Antibody side chains against a TrmH methyltransferase

The binder covers a surface made mostly of loops, with a little helix and strand, where acidic side chains mix with basic and hydrophobic ones. That surface belongs to a TrmH family tRNA/rRNA methyltransferase from Candidatus Ornithobacterium hominis. All structures and outcomes here are model predictions, untested by experiment.

Target: MIRFSQIYTKIEEMLHQLNHEEIRIKEKEFEIILVLCNIEKTQNVGMILRSAVISGVAEVYTMGESNYPTHKLKKISRNAENFLSLKKNSIESLEENFPREKFTWAALEYTDESSAIENFKALKNILLFVGNEKRGIPEEILNKTDVHLHLEMYGNISSYNVAVATSIALYQLRL

Starting antibody Fv: VH: QVQLKQSGPGLVQPGGSLSITCTVSGFKHNKFNVHWVRQSPGKGLEWLGVIRHNGNIDYNTPFTSRLSINKDNSKSQVFFKMNSLQSNDTAIYYCARARSLSHRYLTYWGQGTLVTVSA VL: DIQMTQSPVILSVSPGERVSFSCRASQSVSDDLHWYQQRTNGSPRLLIKYATELNSGIPSRFSGSGSGTDFTLSINSVESEDIADYYCQQTDELPTTFGAGTKLELK

Folding the sequences together gives this model.
Amino acid sequence: MIRFSQIYTKIEEMLHQLNHEEIRIKEKEFEIILVLCNIEKTQNVGMILRSAVISGVAEVYTMGESNYPTHKLKKISRNAENFLSLKKNSIESLEENFPREKFTWAALEYTDESSAIENFKALKNILLFVGNEKRGIPEEILNKTDVHLHLEMYGNISSYNVAVATSIALYQLRL
Amino acid sequence: QVQLKQSGPGLVQPGGSLSITCTVSGFKHNKFNVHWVRQSPGKGLEWLGVIRHNGNIDYNTPFTSRLSINKDNSKSQVFFKMNSLQSNDTAIYYCARARSLSHRYLTYWGQGTLVTVSA
Amino acid sequence: DIQMTQSPVILSVSPGERVSFSCRASQSVSDDLHWYQQRTNGSPRLLIKYATELNSGIPSRFSGSGSGTDFTLSINSVESEDIADYYCQQTDELPTTFGAGTKLELK
């Protein structure tokens, strides 16, 4: 089992190595679209954007009313927003643009029907929903998803930080 | 679909003990927070405690000395035991849980167990 | 502990009328406030979560509003199946606490 700090260190080491040695970015077998459901803290959004760019996420959408100050977002994400814009979206528009014939709708949430993410194998492109820091993913969104994926928890802490969980999930999905 | 089924006795003598088993079904895994709530004429709905997915427990303060919550993950059962019952402990006792570990509201409720403490 | 005060104790209405249920917290609970319906001999049923979000499968005649300390559940046109007790619950801090309830009955 890999700890959170080891996963982050591994990602950082890989990227440093790629930047120094004309090494090609690994080709993607499927696209990932990321949907941030009511994430409140700009810090978490910025960290997610950085991980999303590194993991080859094609687009990042937000749902909800939160606004993220551009200067703060650029600082936290280290300008990752230059490669991936945040766009507000609705569930109706997502259904229209990301049909289930082409996309698996996945929720990153520990639910009664979730499976450990390491046991998931992508057969199509992925529309990945991640939830609010305090409230998780709204039940109405969970009802519309095809799969629920979770990260196993072995310690006494009750949950992962959303940016950390998203980064681990993105790394795992690309393995 | 997730279901919570409760068992346990309906009649307890003063000073006696109450035991209720909540059996959870209709899920892929058994790592959930299970809450206990009672409903009495005197105090309405009253939260008693929670046993969390990792086994950690929080009790409502007035019940800490006489309430014990345990679980058996292999049987998907949560056990509620309360000692030293008095007449004001007459209530319907519920187990309840959310659909997601992140949700704070209670989506699934057991059918309730009426417990009467005889005078 | 956070005290949840519901008013009125009883609402008597005719079908088709609009009704509102009040819930007040003794301190801010932000929007960590949920509403439940309980019919005779039934278990509580989740109606509204986080003050305003309608739970899946709940008729659109139900709505919730408020934040902080003052919250309202509304039914815009009461139907006979809405005859029940209604409870608010805060989940901002432990112990999570419920209001004493409001009974909705027919005139």

Numbering is sequential along each chain, and antibody residues are marked heavy or light. Each design is compared with the template, the best design up to that point.

1. Q: Heavy Ser102, in CDR-H3, grazes target Glu109 and the loop from Lys134 to Gly136. What does threonine in place of Ser102 do?

A: The design ranks about the same, so serine stays. Threonine hydrogen-bonds to Glu109, but trading one small hydroxyl side chain for another probably alters little.

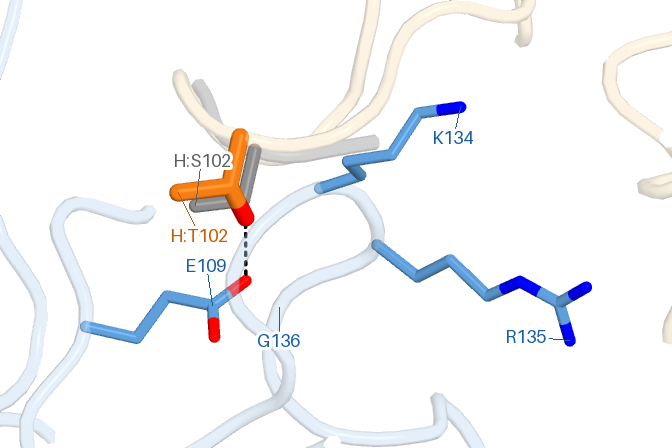
Threonine in place of heavy Ser102 by target Glu109, Lys134, Arg135 and Gly136, with the old side chain gray, the new orange and the target's residues blue. These views use one predicted model apiece and draw its polar contacts as dashes; a bond that most other predictions lack is treated as absent in the text.

2. Q: Light Asn55, in CDR-L2, brushes target Glu139 and Glu140. How does histidine in place of Asn55 fare?

A: Predicted affinity is higher, and this becomes the template. Histidine hydrogen-bonds to Glu139, which may outweigh the contacts that heavy Arg104 and light Asp32 lose with target Lys134.

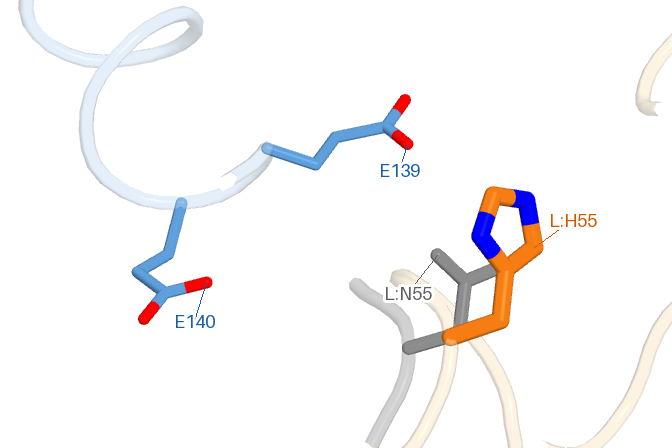
Histidine in place of light Asn55, with target Glu139 and Glu140.

3. Q: Light Asp32, in CDR-L1, now has no steady target contact. What follows from glutamate in place of Asp32?

A: The ranking hardly moves, and aspartate stays. The longer acid only skims target Arg135, apparently too loosely to matter.

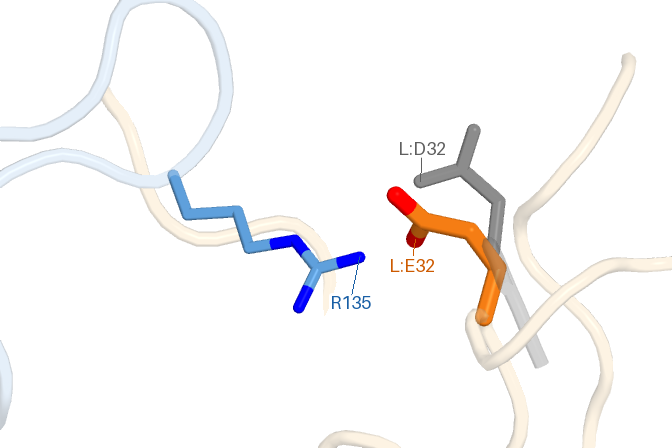
Glutamate in place of light Asp32, with target Arg135.

4. Q: Light Ser56, in CDR-L2, just reaches target Asn143. What about arginine in place of Ser56?

A: Predicted affinity is essentially unchanged, so the template stands. Arginine rests against Asn143 and hydrogen-bonds to it, but immobilizing a long, flexible side chain may cost as much as it gains.

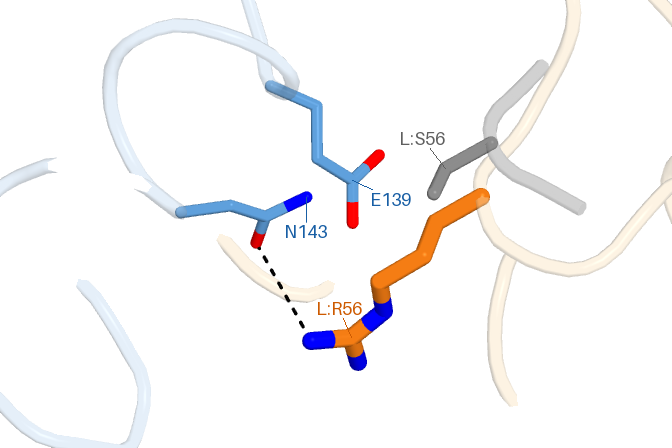
Arginine in place of light Ser56, with target Glu139 and Asn143.

5. Q: Heavy Lys31, in CDR-H1, makes faint contact with target Tyr110. How does leucine in place of Lys31 compare?

A: It ranks level with the template and is set aside. Leucine lies against the tyrosine, as suits a hydrophobic side chain, yet the added packing brings no evident benefit.

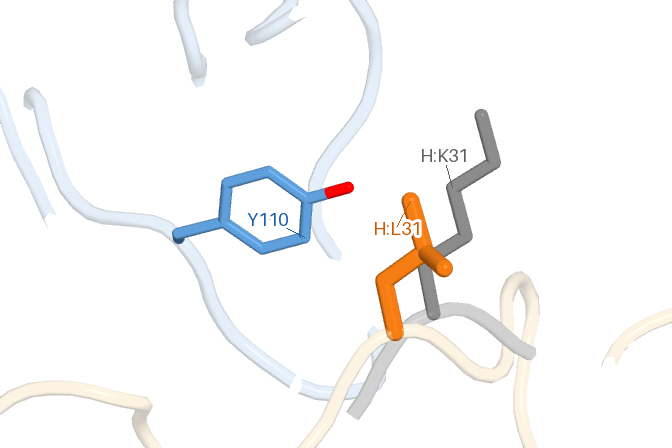
Leucine in place of heavy Lys31, with target Tyr110.

6. Q: Heavy His103, in CDR-H3, sits loosely beside target Glu109, Arg135, Ile137 and Leu142. What happens with tyrosine in place of His103?

A: By the model, this design is far more likely to bind, and it becomes the template. Tyrosine hydrogen-bonds to the Ile137 backbone and packs against Glu139 and Leu142, while light Lys49 also settles against Glu139. A larger ring with a polar tip seems to satisfy both the nonpolar surface and the backbone.

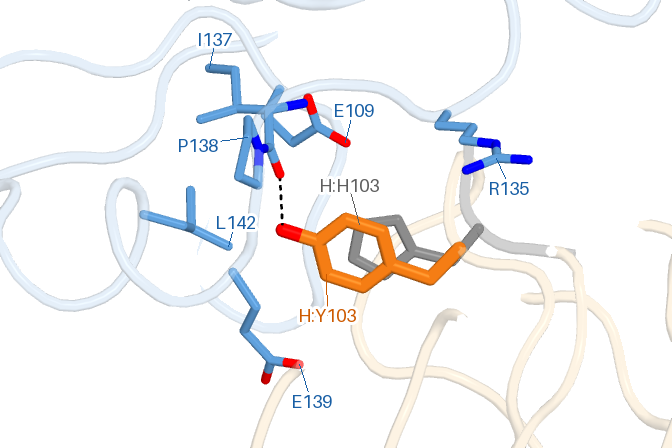
Tyrosine in place of heavy His103, with target Glu109, Arg135, Ile137, Glu139 and Leu142.

7. Q: Heavy Tyr103 bonds to the target's Ile137 backbone and presses on Glu139 and Leu142. What does isoleucine in place of Tyr103 do?

A: Predicted affinity is much lower, and tyrosine stays. Isoleucine loses those contacts and only grazes Glu109 and Arg135. It is probably too short, and its side chain cannot hydrogen-bond.

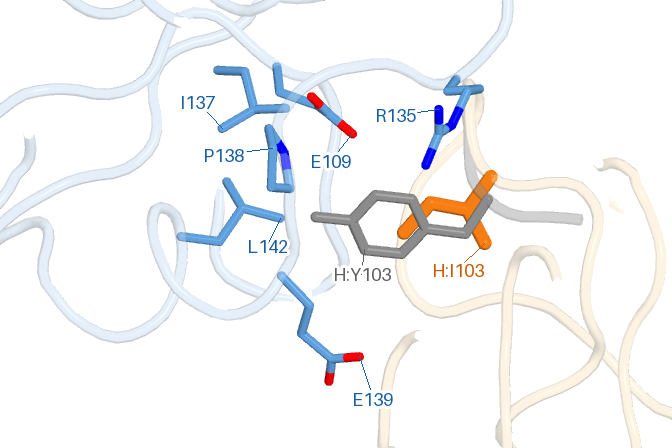
Isoleucine in place of heavy Tyr103, with target Glu109, Arg135, Ile137, Glu139 and Leu142.

8. Q: Heavy Arg99, in CDR-H3, forms salt bridges with target Glu113 and Glu139, a hydrogen bond with Asn143 and a backbone-to-backbone bond with Asp112. How does leucine in place of Arg99 fare?

A: It ranks far worse and is dropped. The model cannot place this antibody reliably, so its contacts are unknown. Removing a positive charge from between two acids is the likely cause.

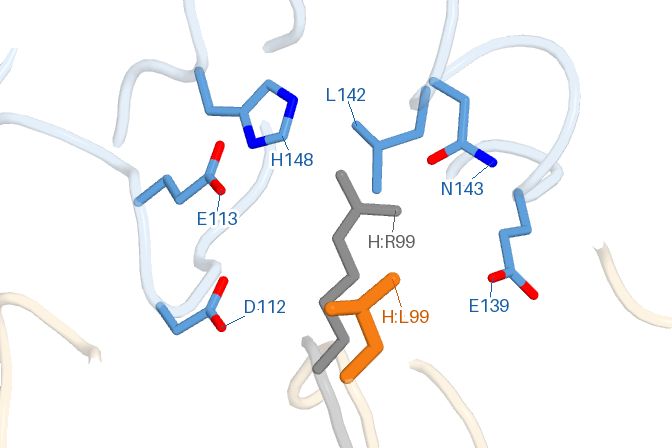
Leucine in place of heavy Arg99, with target Asp112, Glu113, Glu139 and Asn143.

9. Q: Heavy His29, in CDR-H1, leans on target Tyr110 and hydrogen-bonds to Ser114 and the Thr111 backbone; heavy Tyr103 contacts Ile137, Glu139 and Leu142. What comes of isoleucine in place of His29 together with leucine in place of Tyr103?

A: The pair is much less likely to bind, by the model, and neither change is kept. No trustworthy binding arrangement emerges. Both changes remove hydrogen-bonding groups, a plausible cause, but their shares cannot be separated.

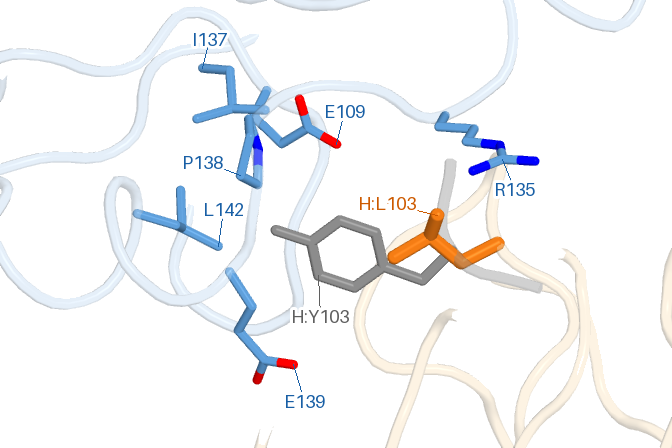
Leucine in place of heavy Tyr103, overlaid on the template's pose, with target Ile137, Glu139 and Leu142.

10. Q: Heavy Arg104, in CDR-H3, lightly touches target Lys134, another positive residue. What about tyrosine in place of Arg104?

A: The design ranks worse, so arginine stays. Tyrosine finds no lasting target contact, although light Asp32 regains its salt bridge with Lys134 and heavy Asn56 bonds to the target's Asn156 backbone. These contacts do not explain the decline.

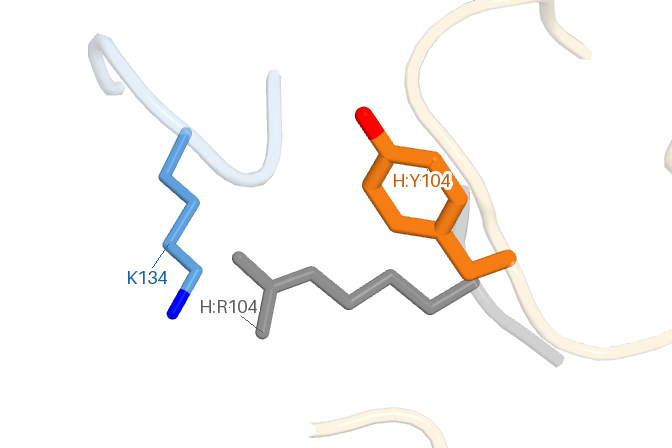
Tyrosine in place of heavy Arg104, with target Lys134.

11. Q: Heavy His29 contacts target Tyr110, Thr111 and Ser114, while heavy Arg97, in CDR-H3, brushes Asp112. What happens with asparagine in place of His29 and lysine in place of Arg97?

A: Predicted affinity is higher, and both changes enter the template. Asparagine keeps histidine's contacts and adds a hydrogen bond to the Ser114 backbone. Lysine forms a salt bridge with Asp112, which loses its bond to heavy Tyr108. A closer polar fit to this loop may be the reason, though neither change can be credited alone.

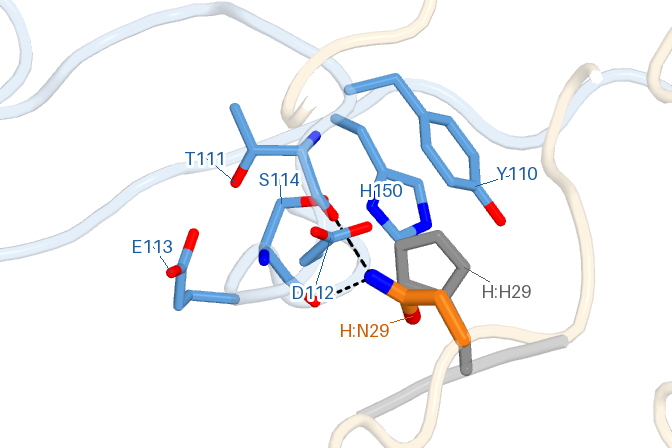
Asparagine in place of heavy His29, with target Tyr110, Thr111, Asp112 and Ser114.

12. Q: Heavy Arg99 keeps its bonds to target Asp112, Glu113, Glu139 and Asn143, and now also rests on Leu142. How does histidine in place of Arg99 compare?

A: The model finds it less likely to bind, and arginine remains. Histidine packs against Thr111 and Asp112 and hydrogen-bonds to the latter, but both salt bridges and the Leu142 and Asn143 contacts vanish. Like leucine, it seems to lack the necessary reach and charge.

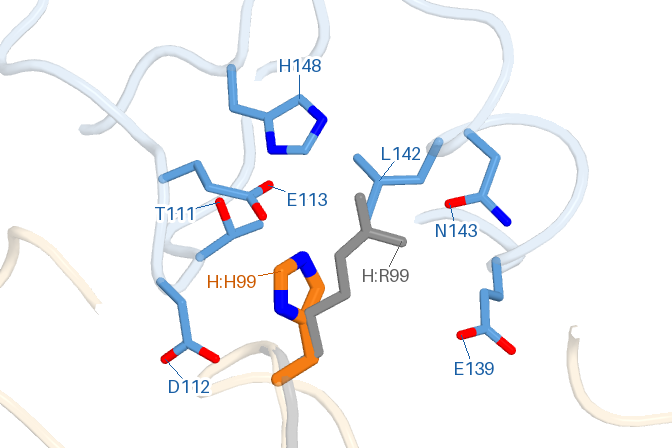
Histidine in place of heavy Arg99, with target Thr111, Asp112, Glu113, Glu139 and Asn143.

13. Q: Heavy Tyr103 still meets target Ile137, Glu139 and Leu142. What does histidine in place of Tyr103, restoring the starting residue, do in this template?

A: It ranks worse, and tyrosine is retained. Histidine keeps the Ile137 backbone bond but loses the packing against Glu139 and Leu142, suggesting that tyrosine's bulk matters alongside its hydrogen bond.

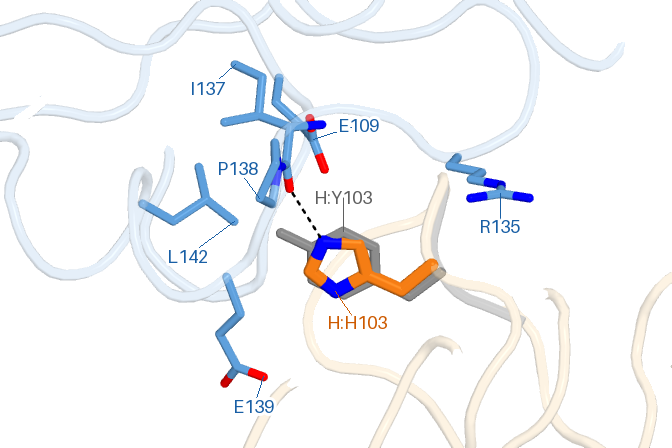
Histidine in place of heavy Tyr103, with target Ile137, Glu139 and Leu142.

14. Q: Heavy Tyr103 has those same contacts, and light His55 now only grazes target Glu139. What follows from histidine in place of Tyr103 plus asparagine in place of His55?

A: Predicted affinity is far lower, so the template stands. Heavy His103 bonds to Glu109 and the Ile137 backbone without tyrosine's packing, and light Asn55 merely brushes Glu139. The drop exceeds that of design 13, suggesting that light His55 helps, although its faint contact does not show how.

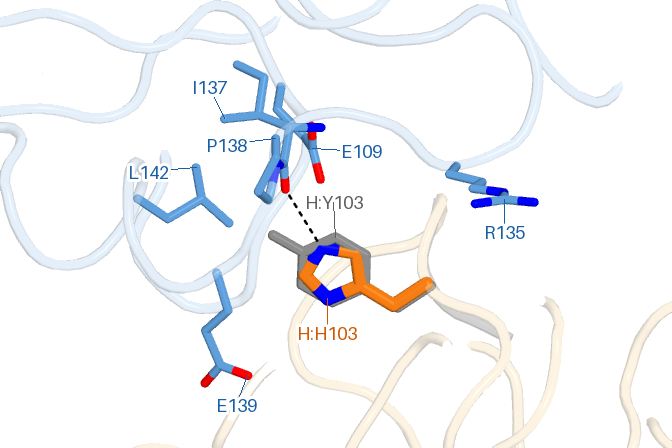
Histidine in place of heavy Tyr103, with target Glu109, Ile137, Glu139 and Leu142.

The best overall is design 11, which carries heavy Asn29, Lys97 and Tyr103 and light His55. It ranks far better than the start, and its interface is predicted with confidence.

Final antibody: VH: QVQLKQSGPGLVQPGGSLSITCTVSGFKNNKFNVHWVRQSPGKGLEWLGVIRHNGNIDYNTPFTSRLSINKDNSKSQVFFKMNSLQSNDTAIYYCAKARSLSYRYLTYWGQGTLVTVSA VL: DIQMTQSPVILSVSPGERVSFSCRASQSVSDDLHWYQQRTNGSPRLLIKYATELHSGIPSRFSGSGSGTDFTLSINSVESEDIADYYCQQTDELPTTFGAGTKLELK

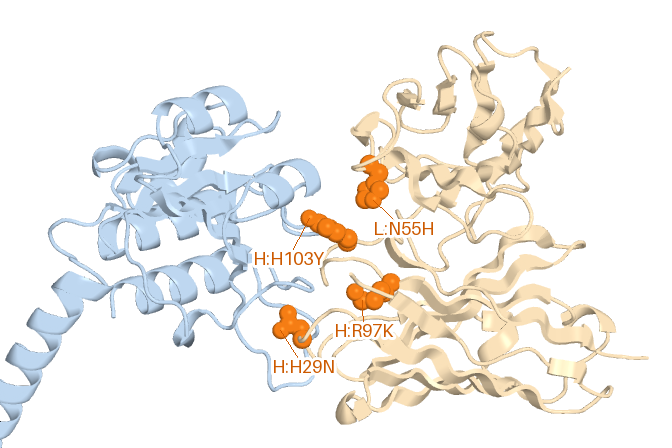
The final complex, with the target pale blue, the antibody pale orange and side chains that differ from the start as orange spheres.

Against this target, the predictions favor a long, positive side chain at heavy 99, arginine, bridging target Glu113 and Glu139. At heavy 103 they favor a large ring with a hydrogen-bond donor, tyrosine, reaching the Ile137 backbone and covering Glu139 and Leu142. They also prefer heavy Asn29 and Lys97, as a pair, along the target loop from Tyr110 to Ser114, and light His55 near Glu139. The changes tried at heavy 31 and 102 and light 32 and 56 make little predicted difference. The predictions argue against leucine or histidine at heavy 99, isoleucine or histidine at heavy 103, aliphatic side chains at heavy 29 and 103 together, and tyrosine at heavy 104.